Mutations in an antibody Fv modelled against a Lentimicrobiaceae four helix bundle protein

The starting design was an antibody Fv whose heavy chain (HC) and light chain (LC) both lay against the helices of a four helix bundle protein from a Lentimicrobiaceae bacterium.

Target sequence: MGRGTFEDLRVWQNARNLVNSIYDLMDENKNYGFRDQIQRAAVSIMNNIAEGFESGSDAKYMNFLNIAKGSCSEVRSMLYVCLDRKFCTEEQFDSLKSQTVYISSQLYKLIEFLNNKQG

Starting design: VH: DVQLKQSGPGLVQPSQSLSITCTVSGFSLTSYEVHWVRQSPGKGLEWLGVIDGGGFTFYNAAFISRLTISKDNSKSQVFFKMNSLQANDTGIYYCGRLTWLEDHNYWGQGTSVTVSS VL: DIQMTQTTSSLSASLGDRVTISCRASQDIYNFVNWYQQKPDGTVKLLIYYEPKPQSGVPSRFSGSGSGTDYSLTISNLEQEDIATYFCQQGLFAPETFGGGTKLEIK

Computed backbone of the complex, before any changes:
Amino acid sequence: MGRGTFEDLRVWQNARNLVNSIYDLMDENKNYGFRDQIQRAAVSIMNNIAEGFESGSDAKYMNFLNIAKGSCSEVRSMLYVCLDRKFCTEEQFDSLKSQTVYISSQLYKLIEFLNNKQG
Amino acid sequence: DVQLKQSGPGLVQPSQSLSITCTVSGFSLTSYEVHWVRQSPGKGLEWLGVIDGGGFTFYNAAFISRLTISKDNSKSQVFFKMNSLQANDTGIYYCGRLTWLEDHNYWGQGTSVTVSS
Amino acid sequence: DIQMTQTTSSLSASLGDRVTISCRASQDIYNFVNWYQQKPDGTVKLLIYYEPKPQSGVPSRFSGSGSGTDYSLTISNLEQEDIATYFCQQGLFAPETFGGGTKLEIK
Repeated sequence: MGRGTFEDLRVWQNARNLVNSIYDLMDENKNYGFRDQIQRAAVSIMNNIAEGFESGSDAKYMNFLNIAKGSCSEVRSMLYVCLDRKFCTEEQFDSLKSQTVYISSQLYKLIEFLNNKQG
Repeated sequence: DVQLKQSGPGLVQPSQSLSITCTVSGFSLTSYEVHWVRQSPGKGLEWLGVIDGGGFTFYNAAFISRLTISKDNSKSQVFFKMNSLQANDTGIYYCGRLTWLEDHNYWGQGTSVTVSS
Repeated sequence: DIQMTQTTSSLSASLGDRVTISCRASQDIYNFVNWYQQKPDGTVKLLIYYEPKPQSGVPSRFSGSGSGTDYSLTISNLEQEDIATYFCQQGLFAPETFGGGTKLEIK
């Protein structure tokens, strides 16, 4: 089984959903600096998962996953700005936060396993 | 109180379509993905696919040519449709909120499906 | 697809016994393993997620262990209510494949 594809990774699929949700949320938002920042953070999750998966070593994989997890935390933090500035409803906030928490738990578990394997 | 309640056809003729509606309560379909799993005597439990909060679907490759999962967020309903049923499609079909977080794993009651010859 | 193999399909034990149910993945799945209990009436309940984390409200007699490709569920001090079929599942890749199940009966 040496060759899976990152598209089959559940965490990547969840990150893809989050990216689409963030883009949908920001589509009409005129705070262009904020919009750019949260969209880039969301895409970074998705891309670092893919890049880590294709990296060819467990050490590189863990490094990219840590970057993805950091970006996931950045999105989650920025969702509070969305809530406070009314860029989203409470329902939208809860939905997006749940997605970030789920992705973060999956990344944490992967990182935890890779870290223990190296020790 | 999280619940998933399934409607079901019971008996389906060969080559016909199976349609199941999963009506959810206690959570929003925009916040959680819903999975479909079936159980058959010959194959045990099989993961069929998932629809996420944004409406993206991912299917088991073995079923992708004949399976469609869709939803109506405003009605809190997830729809499962599988075409061209044969005898080996007999089994119990489940919908579920099967998120891998604490207290997030909930199953519907199951829909028993028999494909008669 | 990742295969999940439970080589023991049926297991019989006495009340109070300790049993271990094994599950092997066809590749390393990084502890992305759930264990489920299916009661005779068909209801399914999660016991262990991201092995070995116990689900909230699950009795402490249920525990998980394993890594890499080899995972297990241990039930200590068996009770009558533990009559069920037990399934493992991997969740790293879609499709999120299940093991074949182990039916537990109490003498």

All structures and outcomes here came from computation, not experiment. Binder residues carry the prefix HC or LC, and unprefixed residues belong to the target. Numbering is sequential along each chain and follows no antibody scheme.

LC Y30 and LC F32 covered a largely nonpolar patch around L110 and F113, while LC F93 rested on D8, L9 and F53. The backbones of LC L92 and LC A94 hydrogen-bonded to those of R10 and D8, respectively, and R10 formed salt bridges with HC E33 and LC E96. The third HC loop met Y102, and the second lay along Q13, N17 and N20. Each round was compared with the baseline, the best design up to that point.

Round 1. HC G54D/LC G91D replaced two glycines, the first without steady target contact and the second just grazing R10. The pair scored below the baseline. HC D54 hydrogen-bonded to S21, S95 and Q99, but LC D91 gained nothing, and packing was lost between HC D52 and N17 and between LC E96 and R10. Either aspartate may have strained a loop suited to glycine.

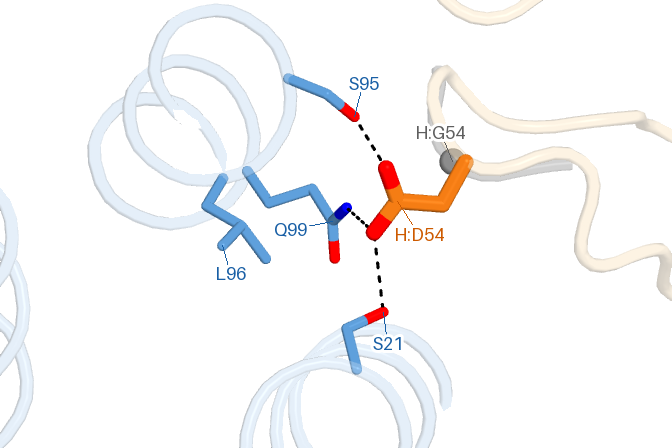
HC G54D near S21, S95 and Q99, with the old binder laid onto the new pose (old side chain gray, new one orange, target residues blue). Each close-up shows one of several predicted models, with close polar atoms joined by dashes; the text goes by what most predictions agree on, which may be fewer bonds.

Round 2. HC F56I/LC F93W altered the HC ring lying on N20 and the LC ring lying on D8, L9 and F53. By the model, this variant was less likely to bind. HC I56 packed against N17, which HC D52 ceased to do, while LC W93 kept the old contacts and added G4. The wider reach brought no net benefit, and neither mutation could be singled out.

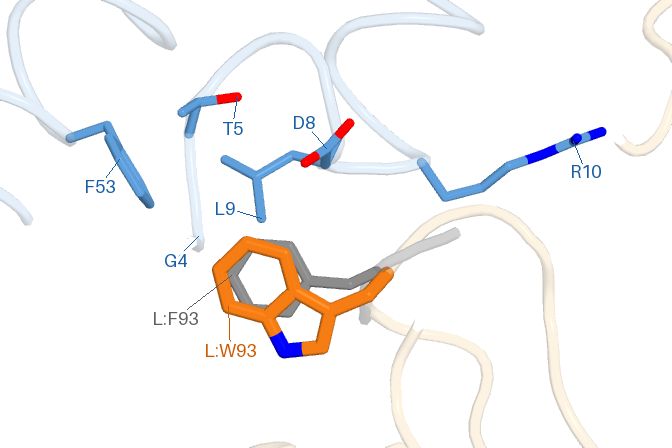
LC F93W among G4, D8, L9 and F53.

Round 3. HC G54D was tried alone, again replacing a glycine with no lasting target contact. It came out behind in the prediction. The aspartate hydrogen-bonded to S21, which probably did not repay the cost of partly burying a charge or restricting the backbone. This mutation was thus unfavorable even without LC G91D.

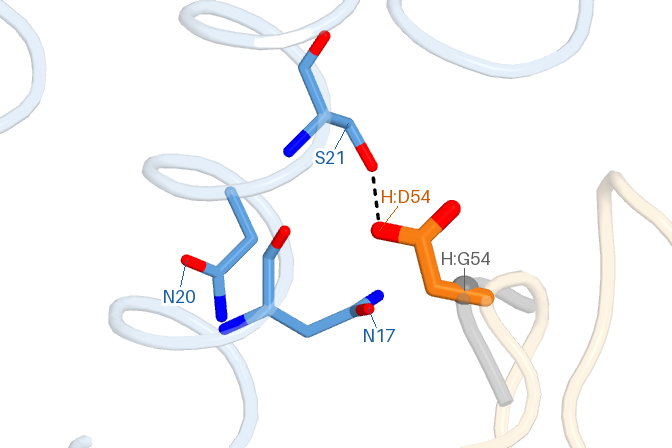
HC G54D beside N17, N20 and S21.

Round 4. HC S31G/HC F58L changed a serine that brushed D94, S95 and S98 and a phenylalanine that rested on Q13. The result was about level with the baseline, which was retained. HC L58 reached both R10 and Q13, and HC G31 only skimmed S98. Hydrogen bonds to S95 and E91 appeared elsewhere as HC D52 lost its packing on N17, so gains and losses may have cancelled.

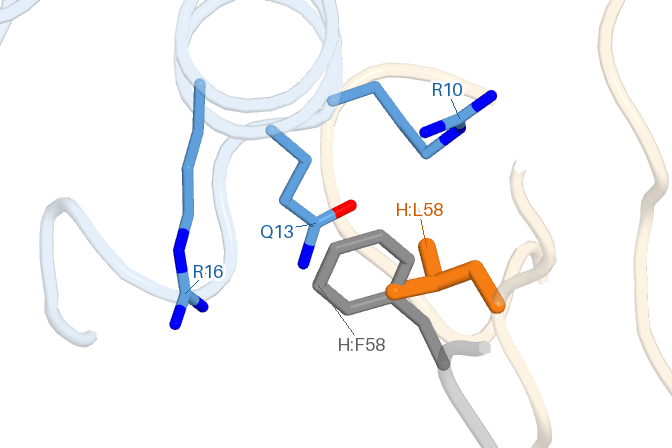
HC F58L with R10, Q13 and R16.

Round 5. HC S31D/HC Y32I replaced the same lightly engaged serine and a neighboring tyrosine that had no consistent target contact. The prediction put this pair behind the baseline. HC D31 grazed D94 and S98, and HC I32 remained unengaged. Repulsion from D94 or loss of the tyrosine's support within the loop could have been responsible.

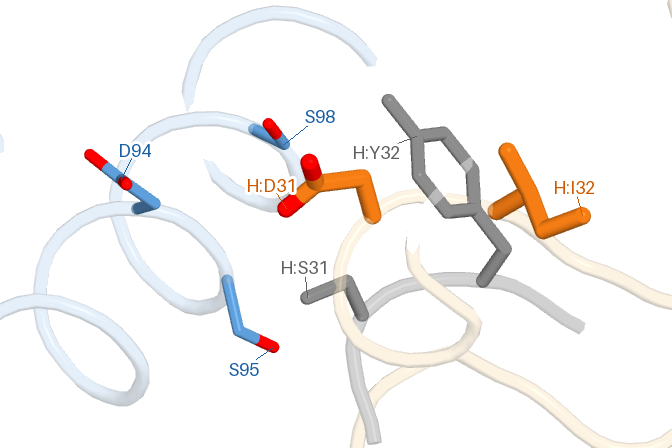
HC S31D/HC Y32I near D94, S95 and S98.

Round 6. HC T99P/LC A94N changed a threonine packed against Y102 and an alanine whose backbone bonded to D8. The variant scored far below the baseline. LC N94 kept that bond, packed against R10 and hydrogen-bonded to Q13. HC P99, however, lost Y102, and the HC also gave up a bond to S95 and packing on N17. Proline may have distorted the third HC loop, although this round did not separate the mutations.

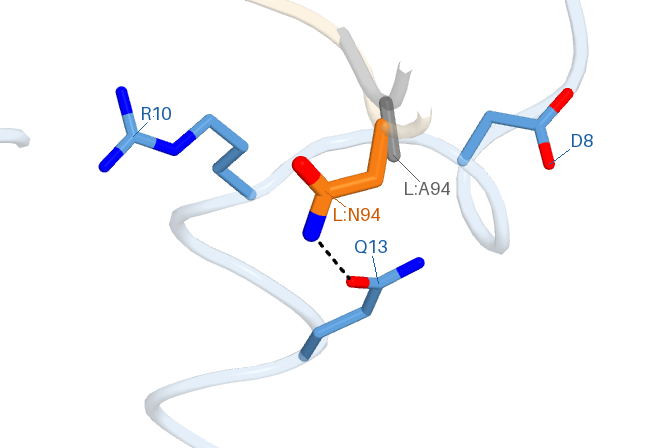
LC A94N beside D8, R10 and Q13.

Round 7. HC F56G removed the ring that lay on N20. This design came out ahead in the prediction and became the baseline. HC G56 scarcely reached N17 and HC D52 no longer packed there, but HC T30 now packed against S95 and the HC G53 backbone hydrogen-bonded to it. Taking a bulky nonpolar group off a polar surface, and making the loop more flexible, plausibly let the HC settle toward S95.

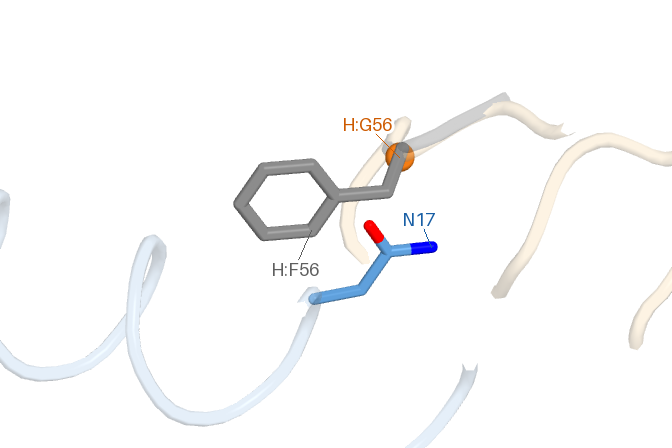
HC F56G near N17, with the old binder laid onto the new pose.

Round 8. HC V50E put an acid in place of a valine in marginal contact with R10. Binding became less likely, by the model. HC E50 made no salt bridge with R10, and the one from HC E33 disappeared, as did packing by LC E96. New contacts elsewhere, including a salt bridge from LC K53 to E112, did not compensate. Another carboxylate probably disturbed the already acidic surroundings of R10.

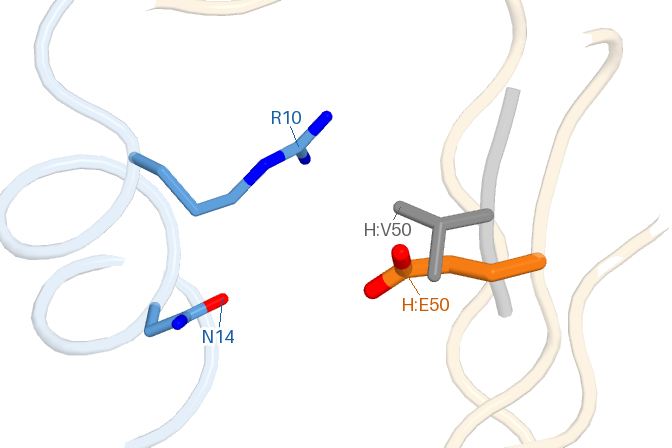
HC V50E with R10 and N14.

Round 9. LC A94M lengthened an alanine that bonded to the D8 backbone and, in this baseline, packed against R10. It fell far behind in the prediction. Methionine kept both interactions, so the contacts did not explain the drop. A long nonpolar side chain may simply have fitted poorly in this polar spot.

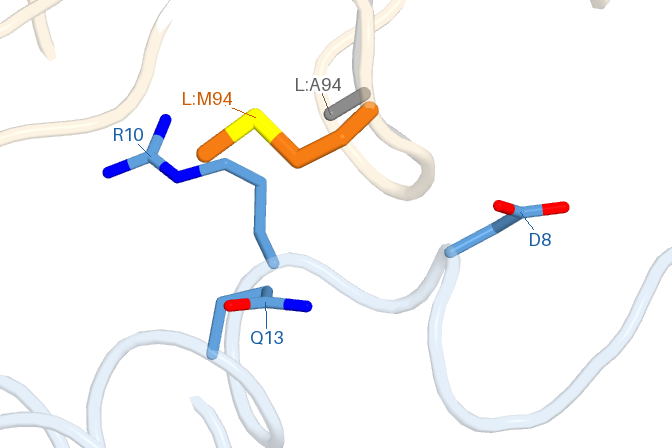
LC A94M beside D8, R10 and Q13.

Round 10. LC E96F replaced a glutamate that both packed against R10 and formed a salt bridge with it. The model made this design much less likely to bind. LC F96 still lay against the arginine but could not pair with its charge, and packing on E91 and N17 was lost in the HC. Crowding by the ring may have mattered more than the missing salt bridge.

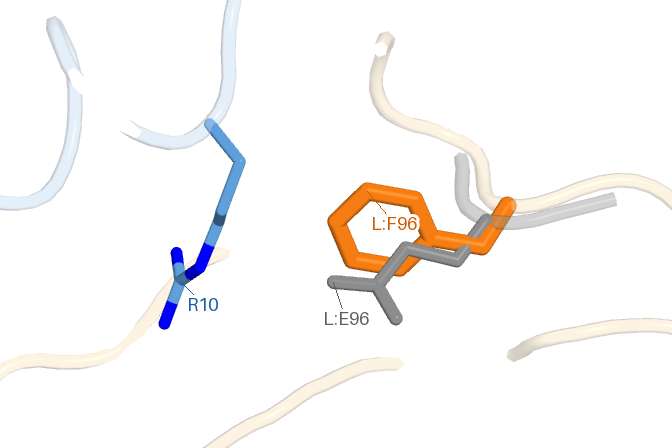
LC E96F next to R10.

Round 11. HC D52E/LC Y50K changed an aspartate hydrogen-bonded to N17 and a tyrosine lying on K109. Together they scored far below the baseline. HC E52 kept the N17 bond and formed a salt bridge with R10, while LC K50 formed one with E112. The tyrosine's packing was gone, however, as was that of LC E96 on R10. The added ion pairs were perhaps worth less than the fit they displaced.

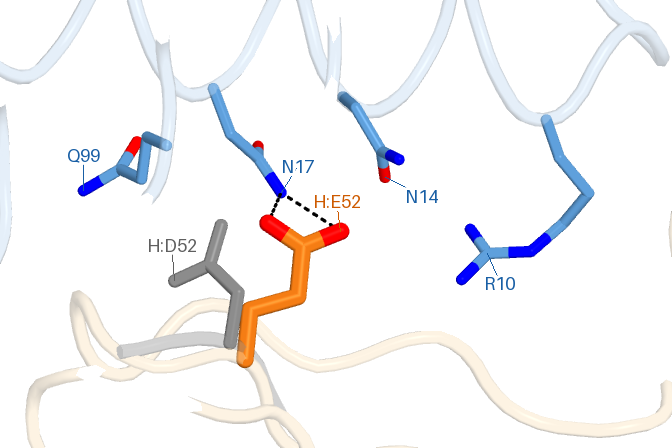
HC D52E among R10, N14, N17 and Q99.

Round 12. HC G56P/LC F93P placed prolines at a glycine grazing N17 and at the phenylalanine covering D8, L9 and F53. The variant came out behind in the prediction. It adopted a different pose, with HC P56 on L9, L110 and F113, and LC P93 just reaching S105. Losing the aromatic anchor or stiffening either loop could have undone the original arrangement.

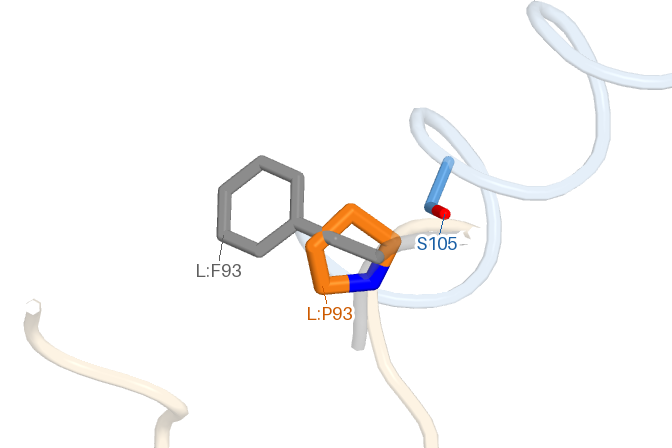
LC F93P near S105, with the old binder laid onto the new pose.

Round 13. HC S31T/LC E96S altered a serine that skimmed S98 and the LC glutamate paired with R10. The design was about as likely to bind as the baseline, by the model, and was not carried forward. HC T31 lightly touched S98 and Y102, LC S96 had no steady target contact, and LC Y50 gained a hydrogen bond to the F113 backbone. Unless these changes masked its loss, the salt bridge was dispensable, which pointed to bulk as the problem in round 10.

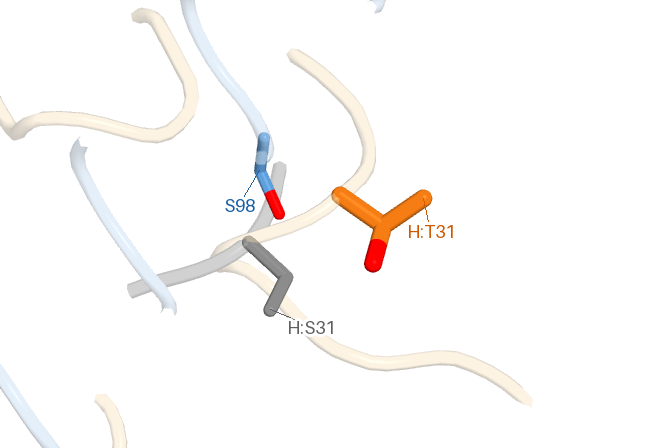
HC S31T beside S98.

Round 14. HC E33Q/LC Y30A changed a glutamate that paired with R10 and both bonded to and packed against Y102, along with a tyrosine lying on L110 and F113. The pair scored above the baseline and replaced it. HC Q33 hydrogen-bonded to R10 and N14 and stayed against Y102, while LC A30 retained only F113. A neutral amide may have satisfied this polar site at a lower burial cost than a carboxylate, but neither mutation was tested alone.

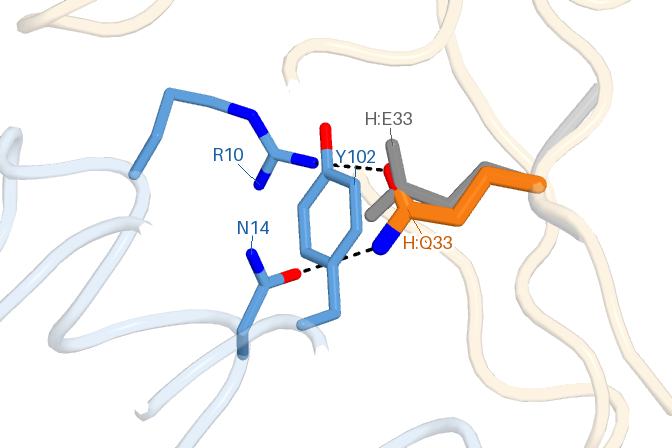
HC E33Q with R10, N14 and Y102.

Round 15. HC Q33P/HC L101D replaced the glutamine bonded to R10 and N14 and a leucine that, like it, rested on Y102. In the prediction, the variant finished behind the baseline. HC P33 still met Y102 but lacked the hydrogen bonds, and HC D101 exchanged Y102 for a bond to S105. LC packing on R10 also receded. A looser fit around R10 and Y102 was the likely cause.

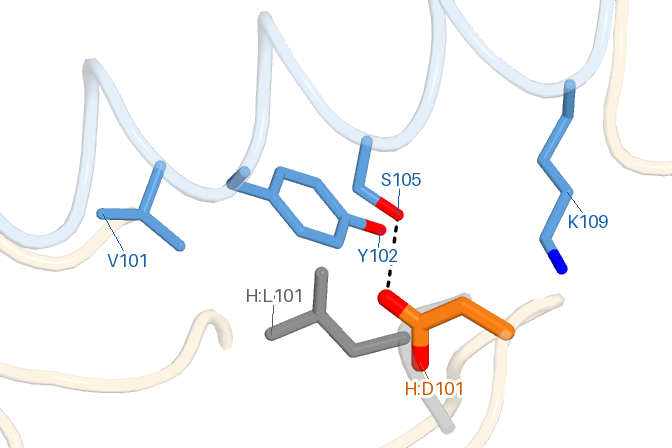
HC L101D near V101, Y102, S105 and K109.

Round 16. HC S31G/LC F93P changed the serine at the edge of S98 and the ring on D8, L9 and F53. This design was far less likely to bind, by the model. Its placement on the target was too uncertain for contacts to be assigned. Because HC S31G had been tolerated in round 4 and LC F93P had accompanied the altered pose in round 12, the proline was the stronger suspect.

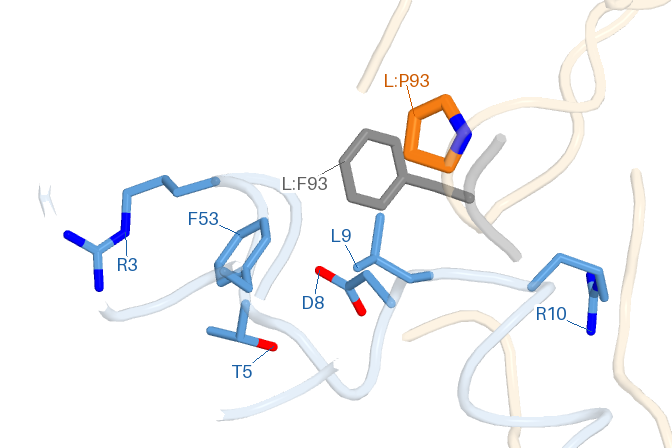
LC F93P shown with D8, L9, R10 and F53.

Round 17. LC A94N, now alone, replaced the alanine that bonded to the D8 backbone and lay against R10. It scored about level with the baseline and was not kept. Asparagine preserved the backbone bond and traded R10 for packing and a hydrogen bond at Q13, apparently an even exchange. This suggested that HC T99P drove the loss in round 6, although the baseline had since changed.

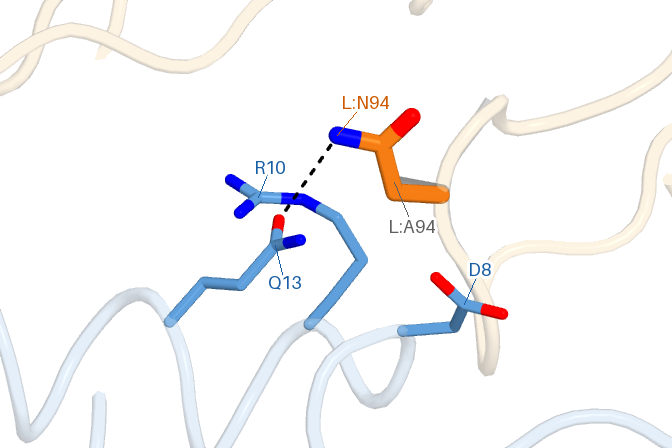
LC A94N with D8, R10 and Q13.

The best design overall came from round 14 and carried HC E33Q/HC F56G/LC Y30A. It came out far ahead of the starting design in the prediction, and its interface was modelled with confidence.

Final design: VH: DVQLKQSGPGLVQPSQSLSITCTVSGFSLTSYQVHWVRQSPGKGLEWLGVIDGGGGTFYNAAFISRLTISKDNSKSQVFFKMNSLQANDTGIYYCGRLTWLEDHNYWGQGTSVTVSS VL: DIQMTQTTSSLSASLGDRVTISCRASQDIANFVNWYQQKPDGTVKLLIYYEPKPQSGVPSRFSGSGSGTDYSLTISNLEQEDIATYFCQQGLFAPETFGGGTKLEIK

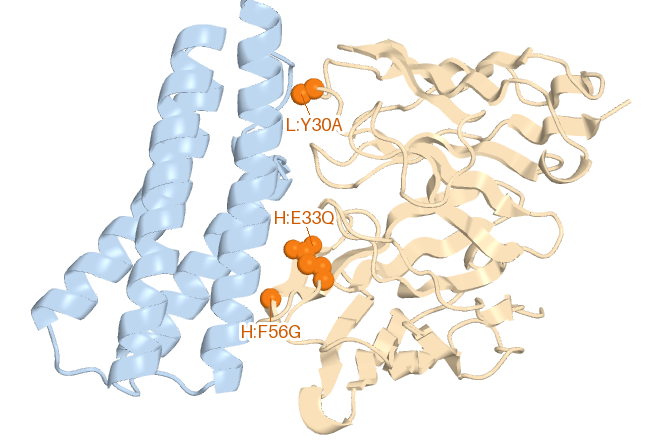
The whole final complex, with the target pale blue, the binder pale orange and the side chains that differ from the start as orange spheres.

Taken together, the predictions favored a binder that surrounded R10 with polar groups and covered the nearby nonpolar surfaces. At R10, this meant an amide at HC 33, backbone pairing from LC 92 and LC 94 along the D8 to R10 stretch, alanine or asparagine at LC 94, and glutamate at LC 96, where serine also appeared tolerable. The favored designs kept LC F93 on L9 and F53, HC L101 on Y102, and the rings of LC F32 and LC Y50 on K109, whereas alanine sufficed at LC 30 against F113. Along N17 and S95 they kept HC D52 and HC T30, with glycine preferred at HC 54 and HC 56.

The predictions disfavored added acids at HC 50 and HC 54 and large nonpolar side chains at LC 94 and LC 96. Every variant with a new loop proline also fell behind, though each carried a second mutation. Extra hydrogen bonds and salt bridges were an unreliable guide to predicted binding, and both improvements included the removal of an aromatic side chain, at HC 56 and at LC 30.